# Substitutions in a minibinder against a Neuptuniibacter glycoside hydrolase

The site on this Neptuniibacter glycoside hydrolase posed a mixed chemical problem. Aromatic and aliphatic side chains lay among hydroxyls and positive charges, so a partner had to cover greasy surface without stranding polar groups. All structures and binding outcomes here were estimated computationally, and none was measured.

Target sequence: MWRHALLTVYLVIFLYGCSSTSTQDNGISNNLILQSSSPITQALLRQHQVWRGTPYRLGGNSKNGIDCSGFTQVTFTERFHTQLRRTTKDQVTQGKPVSKSMLQPGDLVFFKTGGKKVRHVGIYLEDGVFLHASTSRGVTLSRLDNPYWRQHYWTARRIPISRW

Starting binder, 79 residues: SAYEAFKQRMQDKRFRRQFNDYIQAGNYAEARRLLQQNGFRGERLQELLSFFDQNPDMLDQFAHMDIADRLGNSDEYYY

A model of the two together, with the target as the first chain:
Amino acid sequence: MWRHALLTVYLVIFLYGCSSTSTQDNGISNNLILQSSSPITQALLRQHQVWRGTPYRLGGNSKNGIDCSGFTQVTFTERFHTQLRRTTKDQVTQGKPVSKSMLQPGDLVFFKTGGKKVRHVGIYLEDGVFLHASTSRGVTLSRLDNPYWRQHYWTARRIPISRW
Amino acid sequence: SAYEAFKQRMQDKRFRRQFNDYIQAGNYAEARRLLQQNGFRGERLQELLSFFDQNPDMLDQFAHMDIADRLGNSDEYYY
């Protein structure tokens, strides 16, 4: 009983984060990135604060559940007045290709995560950190040098952003 | 290791889907119960759960395998 309650409470608290404390996902603190001079990074951190913990749902596009390309689409509409296409398949053809060493805030980062069929997309911030809808944890921050994401890294795209 | 045993158990598509559905729904108590029913008990279970707490991105690997199985051959379902 108590051990089950502790595990459940621990995971729930970790997923929701306290509203009065710094956001921490995968050991990544928003406070460190909030010192960034990039307006794009600051907008993405605000997007993370609003959407964090939103569950993953294939085909979803709302706070009740969202998938990876749905989250990038909503984010670009809400923060950058820029329309992305709906699917990862289409988003990977938008904008200009970017090498991994030349990533800048706002670049889309793409991964091949399920053999030949499954793709994943996130939005690069800085310092190797990207914002995405994780299939297991919902909207969160992750690191590109994490072994899983590093192994599955595919390509990146720079989307023209008006007025940023 | 407990994680290697878990990886082997996750080759079973029915078990993997059931586990992933619990995780995606936030039903961690049910996910834990499913592990217990499939041989992960005592220190072995605690080792596995601690690994997931310290490596949450590793669960995405299995969710993506399950998505691939559900999507079949259609490119229209890549999200």
């Amino acid at each position: 009983m108590w051990r089950h309650a502790l595990l459940t409470v621990y995971l729930v608290i970790f997923l929701y984060g306290c509203s009065s404390t710094s956001t921490q996902d995968n050991g990544i603190s928003n406070n460190l990135i909030l010192q960034s001079s990039s307006p794009i990074t600051q907008a993405l951190l605000r997007q993370h604060q609003v959407w964090r913990g939103t569950p993953y749902r294939l085909g979803g596009n709302s706070k009740n559940g969202i998938d990876c390309s749905g989250f990038t689409q909503v984010t670009f509409t809400e923060r950058f007045h820029t329309q992305l296409r709906r699917t990862t398949k289409d988003q990977v053809t938008q904008g200009k290709p970017v090498s991994k060493s030349m990533l800048q805030p706002g670049d889309l980062v793409f991964f091949k995560t399920g053999g030949k069929k499954v793709r994943h997309v996130g939005i690069y911030l800085e310092d190797g950190v990207f914002l995405h809808a994780s299939t297991s944890r919902g909207v969160t921050l992750s690191r590109l040098d994490n072994p899983y994401w590093r192994q599955h890294y595919w390509t990146a795209r720079r989307i023209p952003i008006s007025r940023w | 290791s407990a994680y290697e045993a878990f990886k082997q158990r996750m080759q079973d598509k029915r078990f993997r889907r059931q586990f992933n559905d619990y995780i995606q729904a936030g039903n961690y108590a049910e996910a834990r119960r499913l592990l217990q029913q499939n041989g992960f008990r005592g220190e072995r279970l605690q080792e596995l759960l601690s690994f997931f707490d310290q490596n949450p991105d590793m669960l995405d690997q299995f969710a993506h395998m399950d998505i691939a199985d559900r999507l079949g051959n259609s490119d229209e379902y890549y999200y």

## Step 1: leucine in place of Asp60, isoleucine in place of His64

Two polar residues in the binder's fifth helix became hydrophobic. The starting design had no reliable pose, so neither had assignable contacts. The predicted outcome for binding was a decline. The variant's pose was also uncertain, leaving the cause unclear.

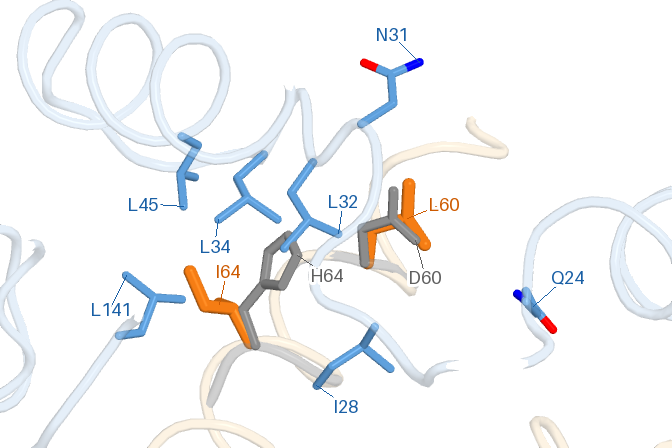
Leucine and isoleucine in place of Asp60 and His64 near target Ile28, Leu32 and Leu141, with the old binder overlaid on the new pose (old side chains gray, new orange, target residues blue). In every panel, a dashed line is a polar contact in that particular model; only those that persist from model to model count as bonds in the text.

## Step 2: asparagine in place of Asp57

This substitution removed a charge from the same helix while preserving shape. Once it was introduced, the design became a weaker binder in the prediction. The charge may have mattered, but no dependable pose showed how.

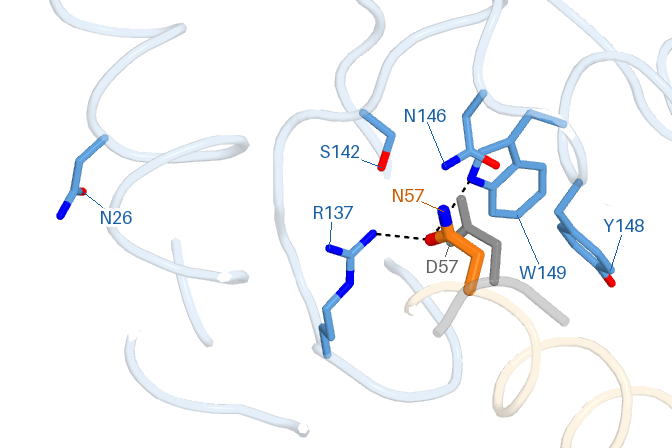
Asparagine in place of Asp57, with target Asn26, Arg137 and Trp149.

## Step 3: glutamate in place of Asp60

The binder's acidic side chain grew by one methylene. Seemingly, the variant's predicted affinity was about the same as that of the current lead, still the starting design. Its placement remained unresolved.

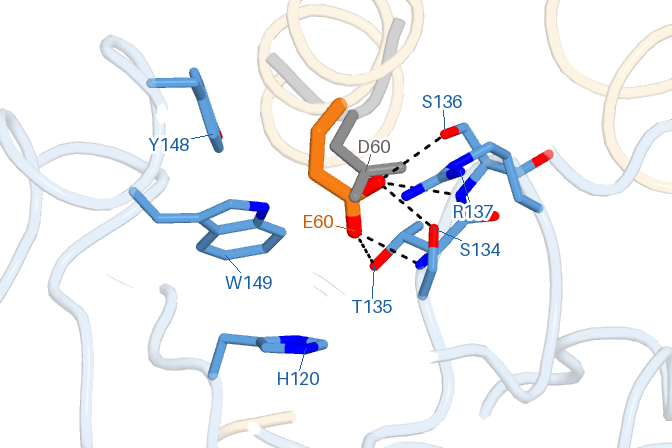
Glutamate in place of Asp60, with target Ser134, Thr135 and Ser136.

## Step 4: glutamate in place of Pro56, leucine in place of Met58

The fifth helix exchanged a rigid proline for an acid and a methionine for a branched hydrophobe. Predicted binding afterwards was, tentatively, unchanged. No trustworthy pose emerged, and neither substitution was kept.

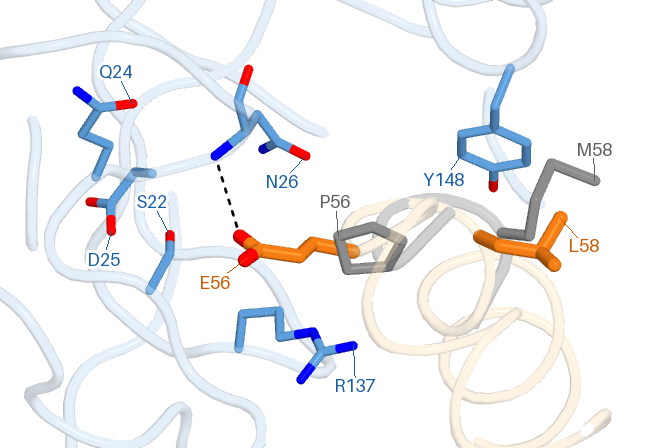
Glutamate and leucine in place of Pro56 and Met58, with target Asn26, Arg137 and Tyr148.

## Step 5: leucine in place of Asp60

The leucine of step 1 was tried with binder His64 intact. The computed outcome was a decline in binding. Losing the carboxylate may thus have been costly in itself, although the pose was too uncertain to confirm why.

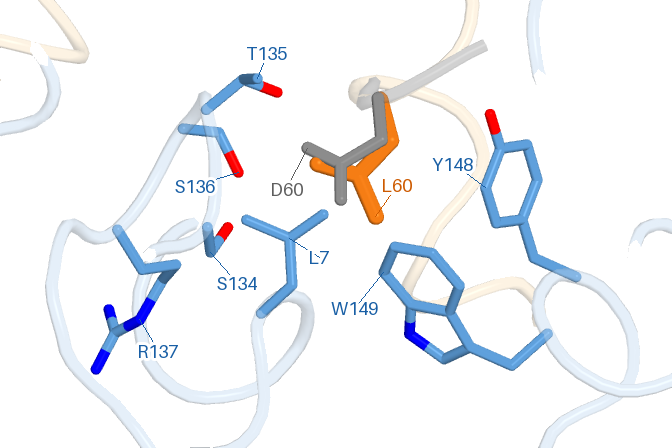
Leucine in place of Asp60, with target Ser134, Ser136 and Trp149.

## Step 6: tyrosine in place of Phe19

A hydroxyl was added to a ring in the binder's second helix, which as yet had no assignable contacts. With it, the design became a tighter predicted binder and the current lead. A pose could now be read, but Tyr19 made no consistent contact with the target. Any benefit was presumably indirect, perhaps through the binder's own packing.

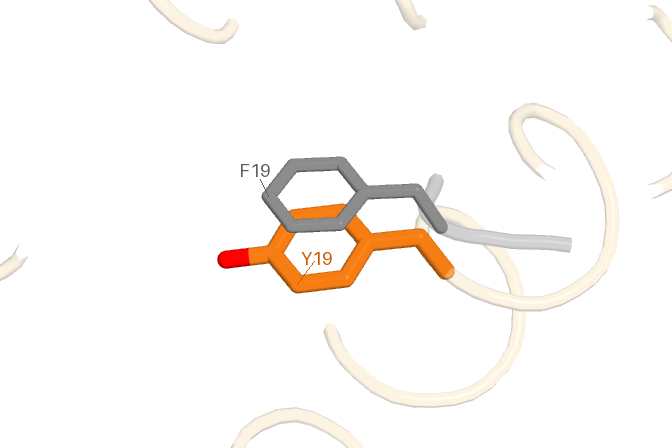
Tyrosine in place of Phe19, with no target residue near enough to draw.

## Step 7: glutamate in place of Leu49, glycine in place of Ala63

Binder Leu49, in the fourth helix, had no stable target contact, while Ala63, in the fifth, rested against target Thr135. The variant's predicted affinity appeared far higher than the current lead's, and both substitutions were carried forward.

Glu49 also stayed clear of the target, Gly63 only grazed Thr135, and binder Tyr79 lost a backbone hydrogen bond to target Ser69. These contacts did not explain the gain. Removing a methyl might have let the helix settle better, but neither substitution was tested alone.

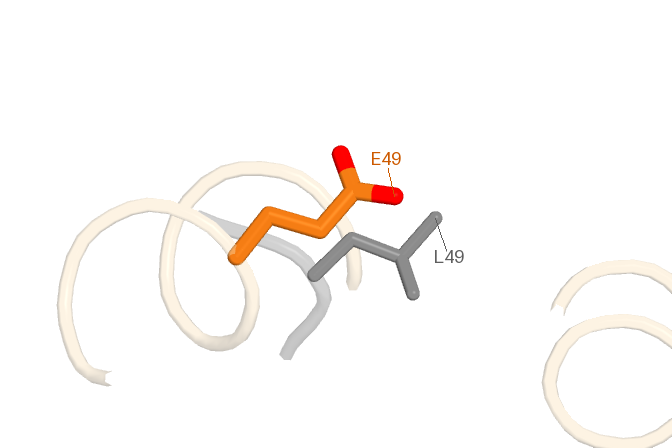
Glutamate in place of Leu49, with no target residue within drawing range.

## Step 8: threonine in place of Asn20

Binder Asn20, in the second helix, made no lasting contact with the target. Modelled binding after the substitution was tentatively improved, and this variant became the current lead. Thr20 was no more engaged, but binder Tyr78 gained a backbone-to-backbone hydrogen bond with target Thr88 and packing against Arg119. How so distant a change reached the tail was unclear.

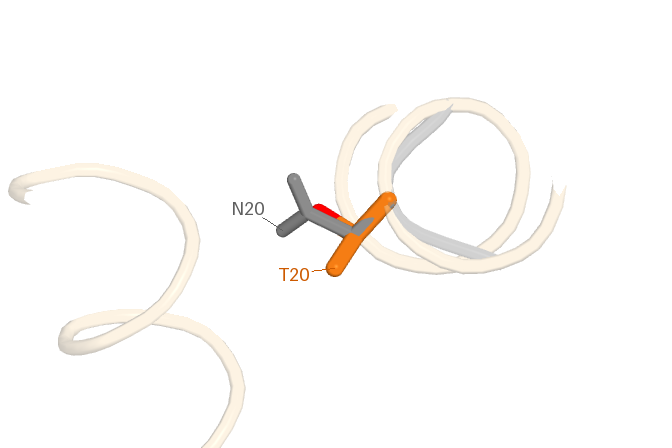
Threonine in place of Asn20, with no target residue close enough to show.

## Step 9: isoleucine in place of Leu59, phenylalanine in place of Ile67

On the fifth helix, binder Leu59 lay against target Ser136, and Ile67 against the hydrophobic Tyr56, Leu58 and Val118. The predicted outcome was a large decline in binding.

Ile59 kept the Ser136 contact. Phe67 still reached Tyr56 and Leu58 but traded Val118 for Thr135, and binder Arg70 came away from Leu58. The ring may have been too bulky for this patch, though isoleucine's β-branching could also have disturbed the helix at position 59.

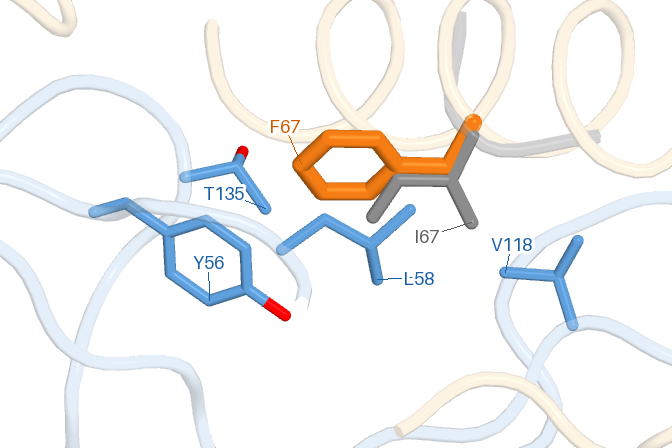
Phenylalanine in place of Ile67, with target Tyr56, Leu58, Val118 and Thr135.

## Step 10: alanine in place of Arg70

Binder Arg70 packed against target Leu58. Once it was shortened, the design became a weaker binder by prediction. Ala70 scarcely reached the leucine. Binder Gln24 also lost its packing on target Tyr56, and binder Pro56 and Asp57 lost their contacts with Asn26. Arginine's long aliphatic stem probably covered the leucine and helped keep the helix seated.

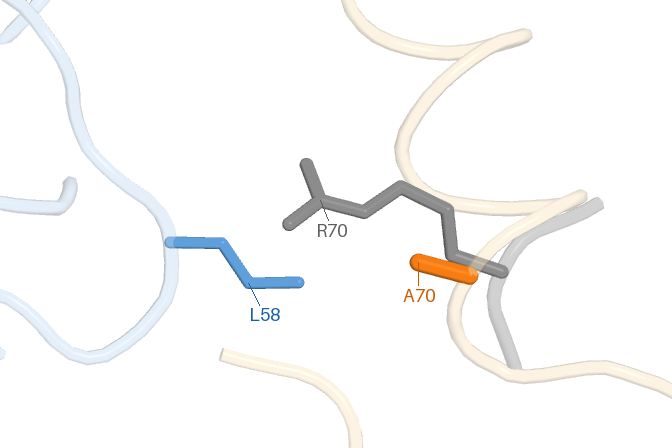
Alanine in place of Arg70, with target Leu58.

## Step 11: serine in place of Gly72, alanine in place of Tyr78

In the binder's tail, the Gly72 backbone hydrogen-bonded to target Lys117. Tyr78 bonded through its backbone to Thr88 and lay against Lys89, Lys117 and Arg119. The variant's computed affinity seemed about the same as the current lead's, and the pair was not kept.

Ser72 had no persistent contact, while Ala78 formed a backbone-to-backbone bond with target Lys117 and touched Val118. The tail apparently could rearrange at little net cost.

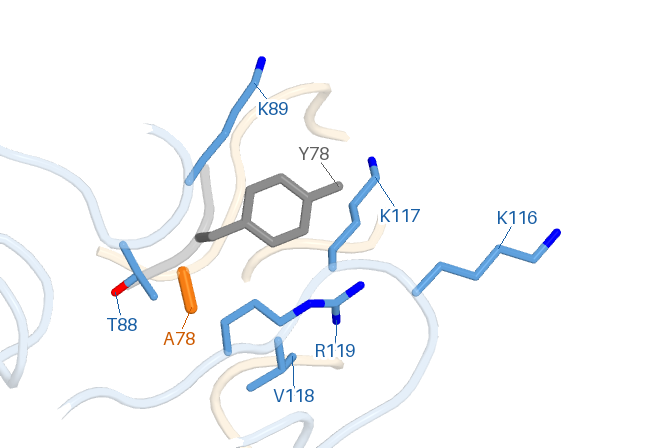
Alanine in place of Tyr78, with target Thr88, Lys117, Val118 and Arg119.

## Step 12: glycine in place of Asp60

In the current lead, binder Asp60 hydrogen-bonded to target Ser134 and Ser136, including the latter's backbone, and through its own backbone to Thr135. It also packed against Tyr148 and Trp149. Predicted binding after the substitution was reduced, tentatively.

Gly60 offered only backbone bonds to Thr135 and Ser136, and binder Tyr78 lost the contacts gained in step 8. The target's hydroxyl-rich loop probably needed a side-chain acceptor, which the earlier leucine also lacked.

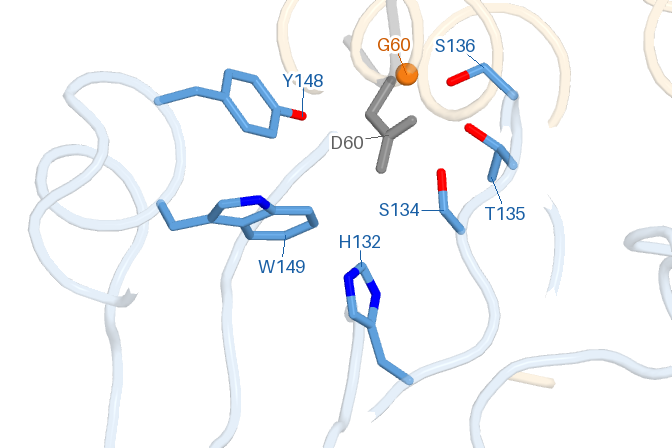
Glycine in place of Asp60, with target Ser134, Thr135, Ser136 and Trp149.

## Step 13: leucine in place of Gly63, glycine in place of His64

Binder Gly63 just brushed target Thr135. His64 packed among Thr113, Val118, Tyr148 and Trp149 and hydrogen-bonded to His120 and Tyr148. The modelled outcome was a decline in binding.

Leu63 pressed against target Thr135 and Ser136, while Gly64 kept only glancing contacts. Binder Asp60 lost its bond to Thr135, Ile67 its packing on Leu58, and Tyr78 its backbone pairing with Thr88. Crowding at position 63, loss of the imidazole, or both could have been responsible.

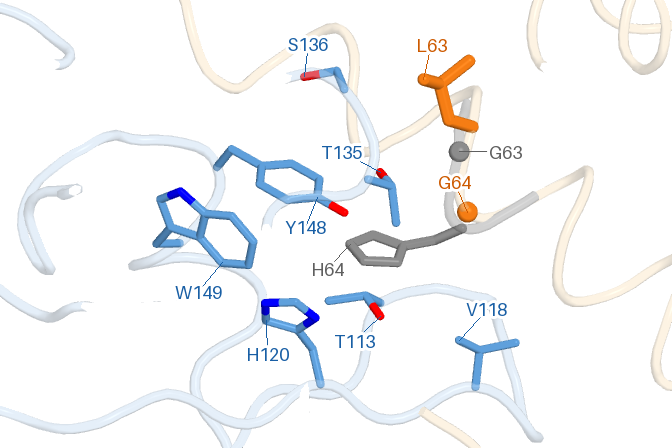
Leucine and glycine in place of Gly63 and His64, with target His120, Thr135, Tyr148 and Trp149.

## Step 14: arginine in place of Gln24

From the second helix, binder Gln24 packed against target Tyr56 and hydrogen-bonded to the Thr135 backbone. With arginine introduced, the design was expected to bind more weakly. Arg24 only skimmed target Pro55, Tyr56 and Thr135, and binder Tyr78 again lost its backbone pairing with Thr88. The shorter, neutral amide likely suited the spacing between ring and backbone better.

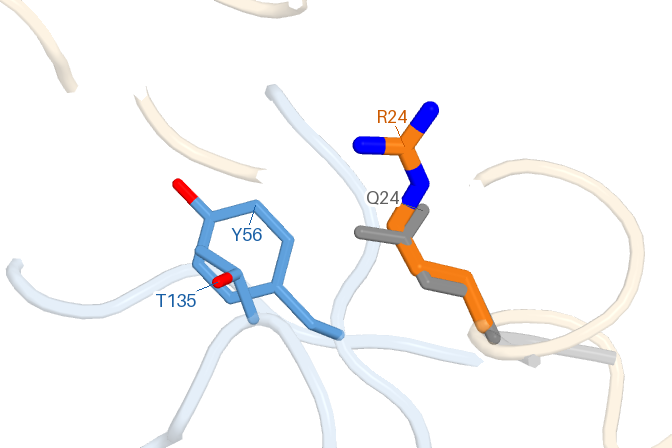
Arginine in place of Gln24, with target Tyr56 and Thr135.

## Step 15: glutamate in place of Asp60

The substitution from step 3 returned, now with binder Asp60 seated between the target's Ser134–Ser136 loop and its Tyr148 and Trp149 rings. The variant's predicted affinity was seemingly lower than the current lead's.

Glu60 bonded to all three loop residues. However, binder Asp57 lost its bond to target Ser142, and His64 left Tyr148, gaining a bond to Thr113 and packing on His120. The extra methylene probably displaced these neighbors, a cost that may have been hidden in step 3, when there was no settled pose.

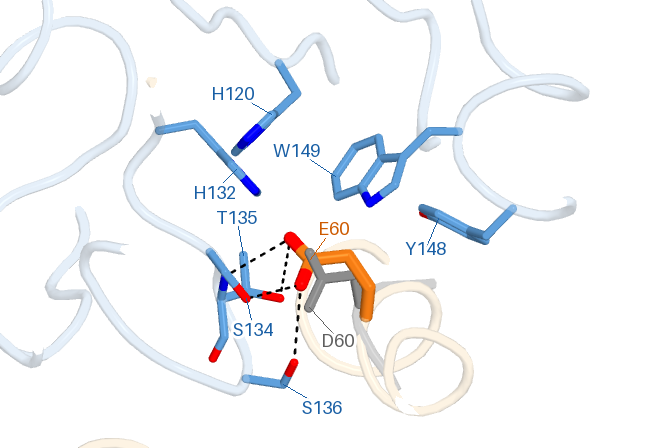
Glutamate in place of Asp60, with target Ser134, Thr135, Ser136 and Tyr148.

## The resulting design

The best design overall came from step 8 and carried Tyr19, Thr20, Glu49 and Gly63. It was predicted to bind far better than the start, with a confidently modelled interface.

Final sequence: SAYEAFKQRMQDKRFRRQYTDYIQAGNYAEARRLLQQNGFRGERLQELESFFDQNPDMLDQFGHMDIADRLGNSDEYYY

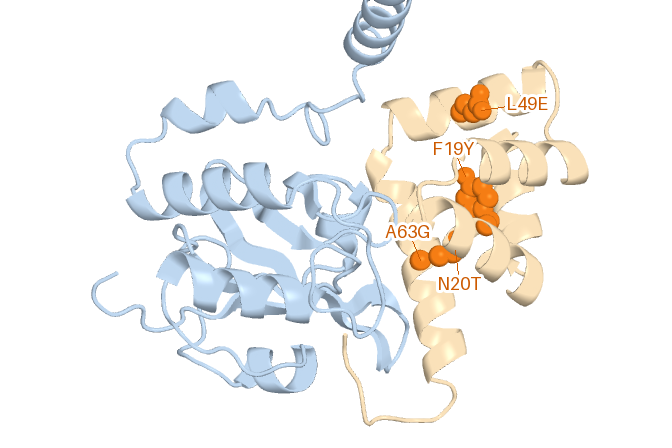
The whole final complex, with the target pale blue, the binder pale orange and side chains that differ from the start as orange spheres.

## What the predictions favored at this site

The binder's fifth helix carried the interface. The predictions favored a short carboxylate at position 60 for the target's Ser134–Ser136 loop. They also favored aspartate at 57, which in the final model formed a salt bridge with target Arg137 and hydrogen bonds to Asn26, Ser142, Asn146 and Trp149. A long side chain at 70 covered target Leu58, and glutamine at 24 spanned target Tyr56 and Thr135.

Paired substitutions suggested, less firmly, keeping leucine at 59, a small residue at 63, histidine's polar ring at 64 and a compact hydrophobe at 67. The tail seemed more tolerant. The retained substitutions made little or no target contact, so positions outside the interface also deserved attention.

The predictions argued against neutralizing Asp57, making Asp60 longer, greasy or bare, truncating Arg70, or putting arginine at 24. Added bulk at 63 or 67 was also suspect.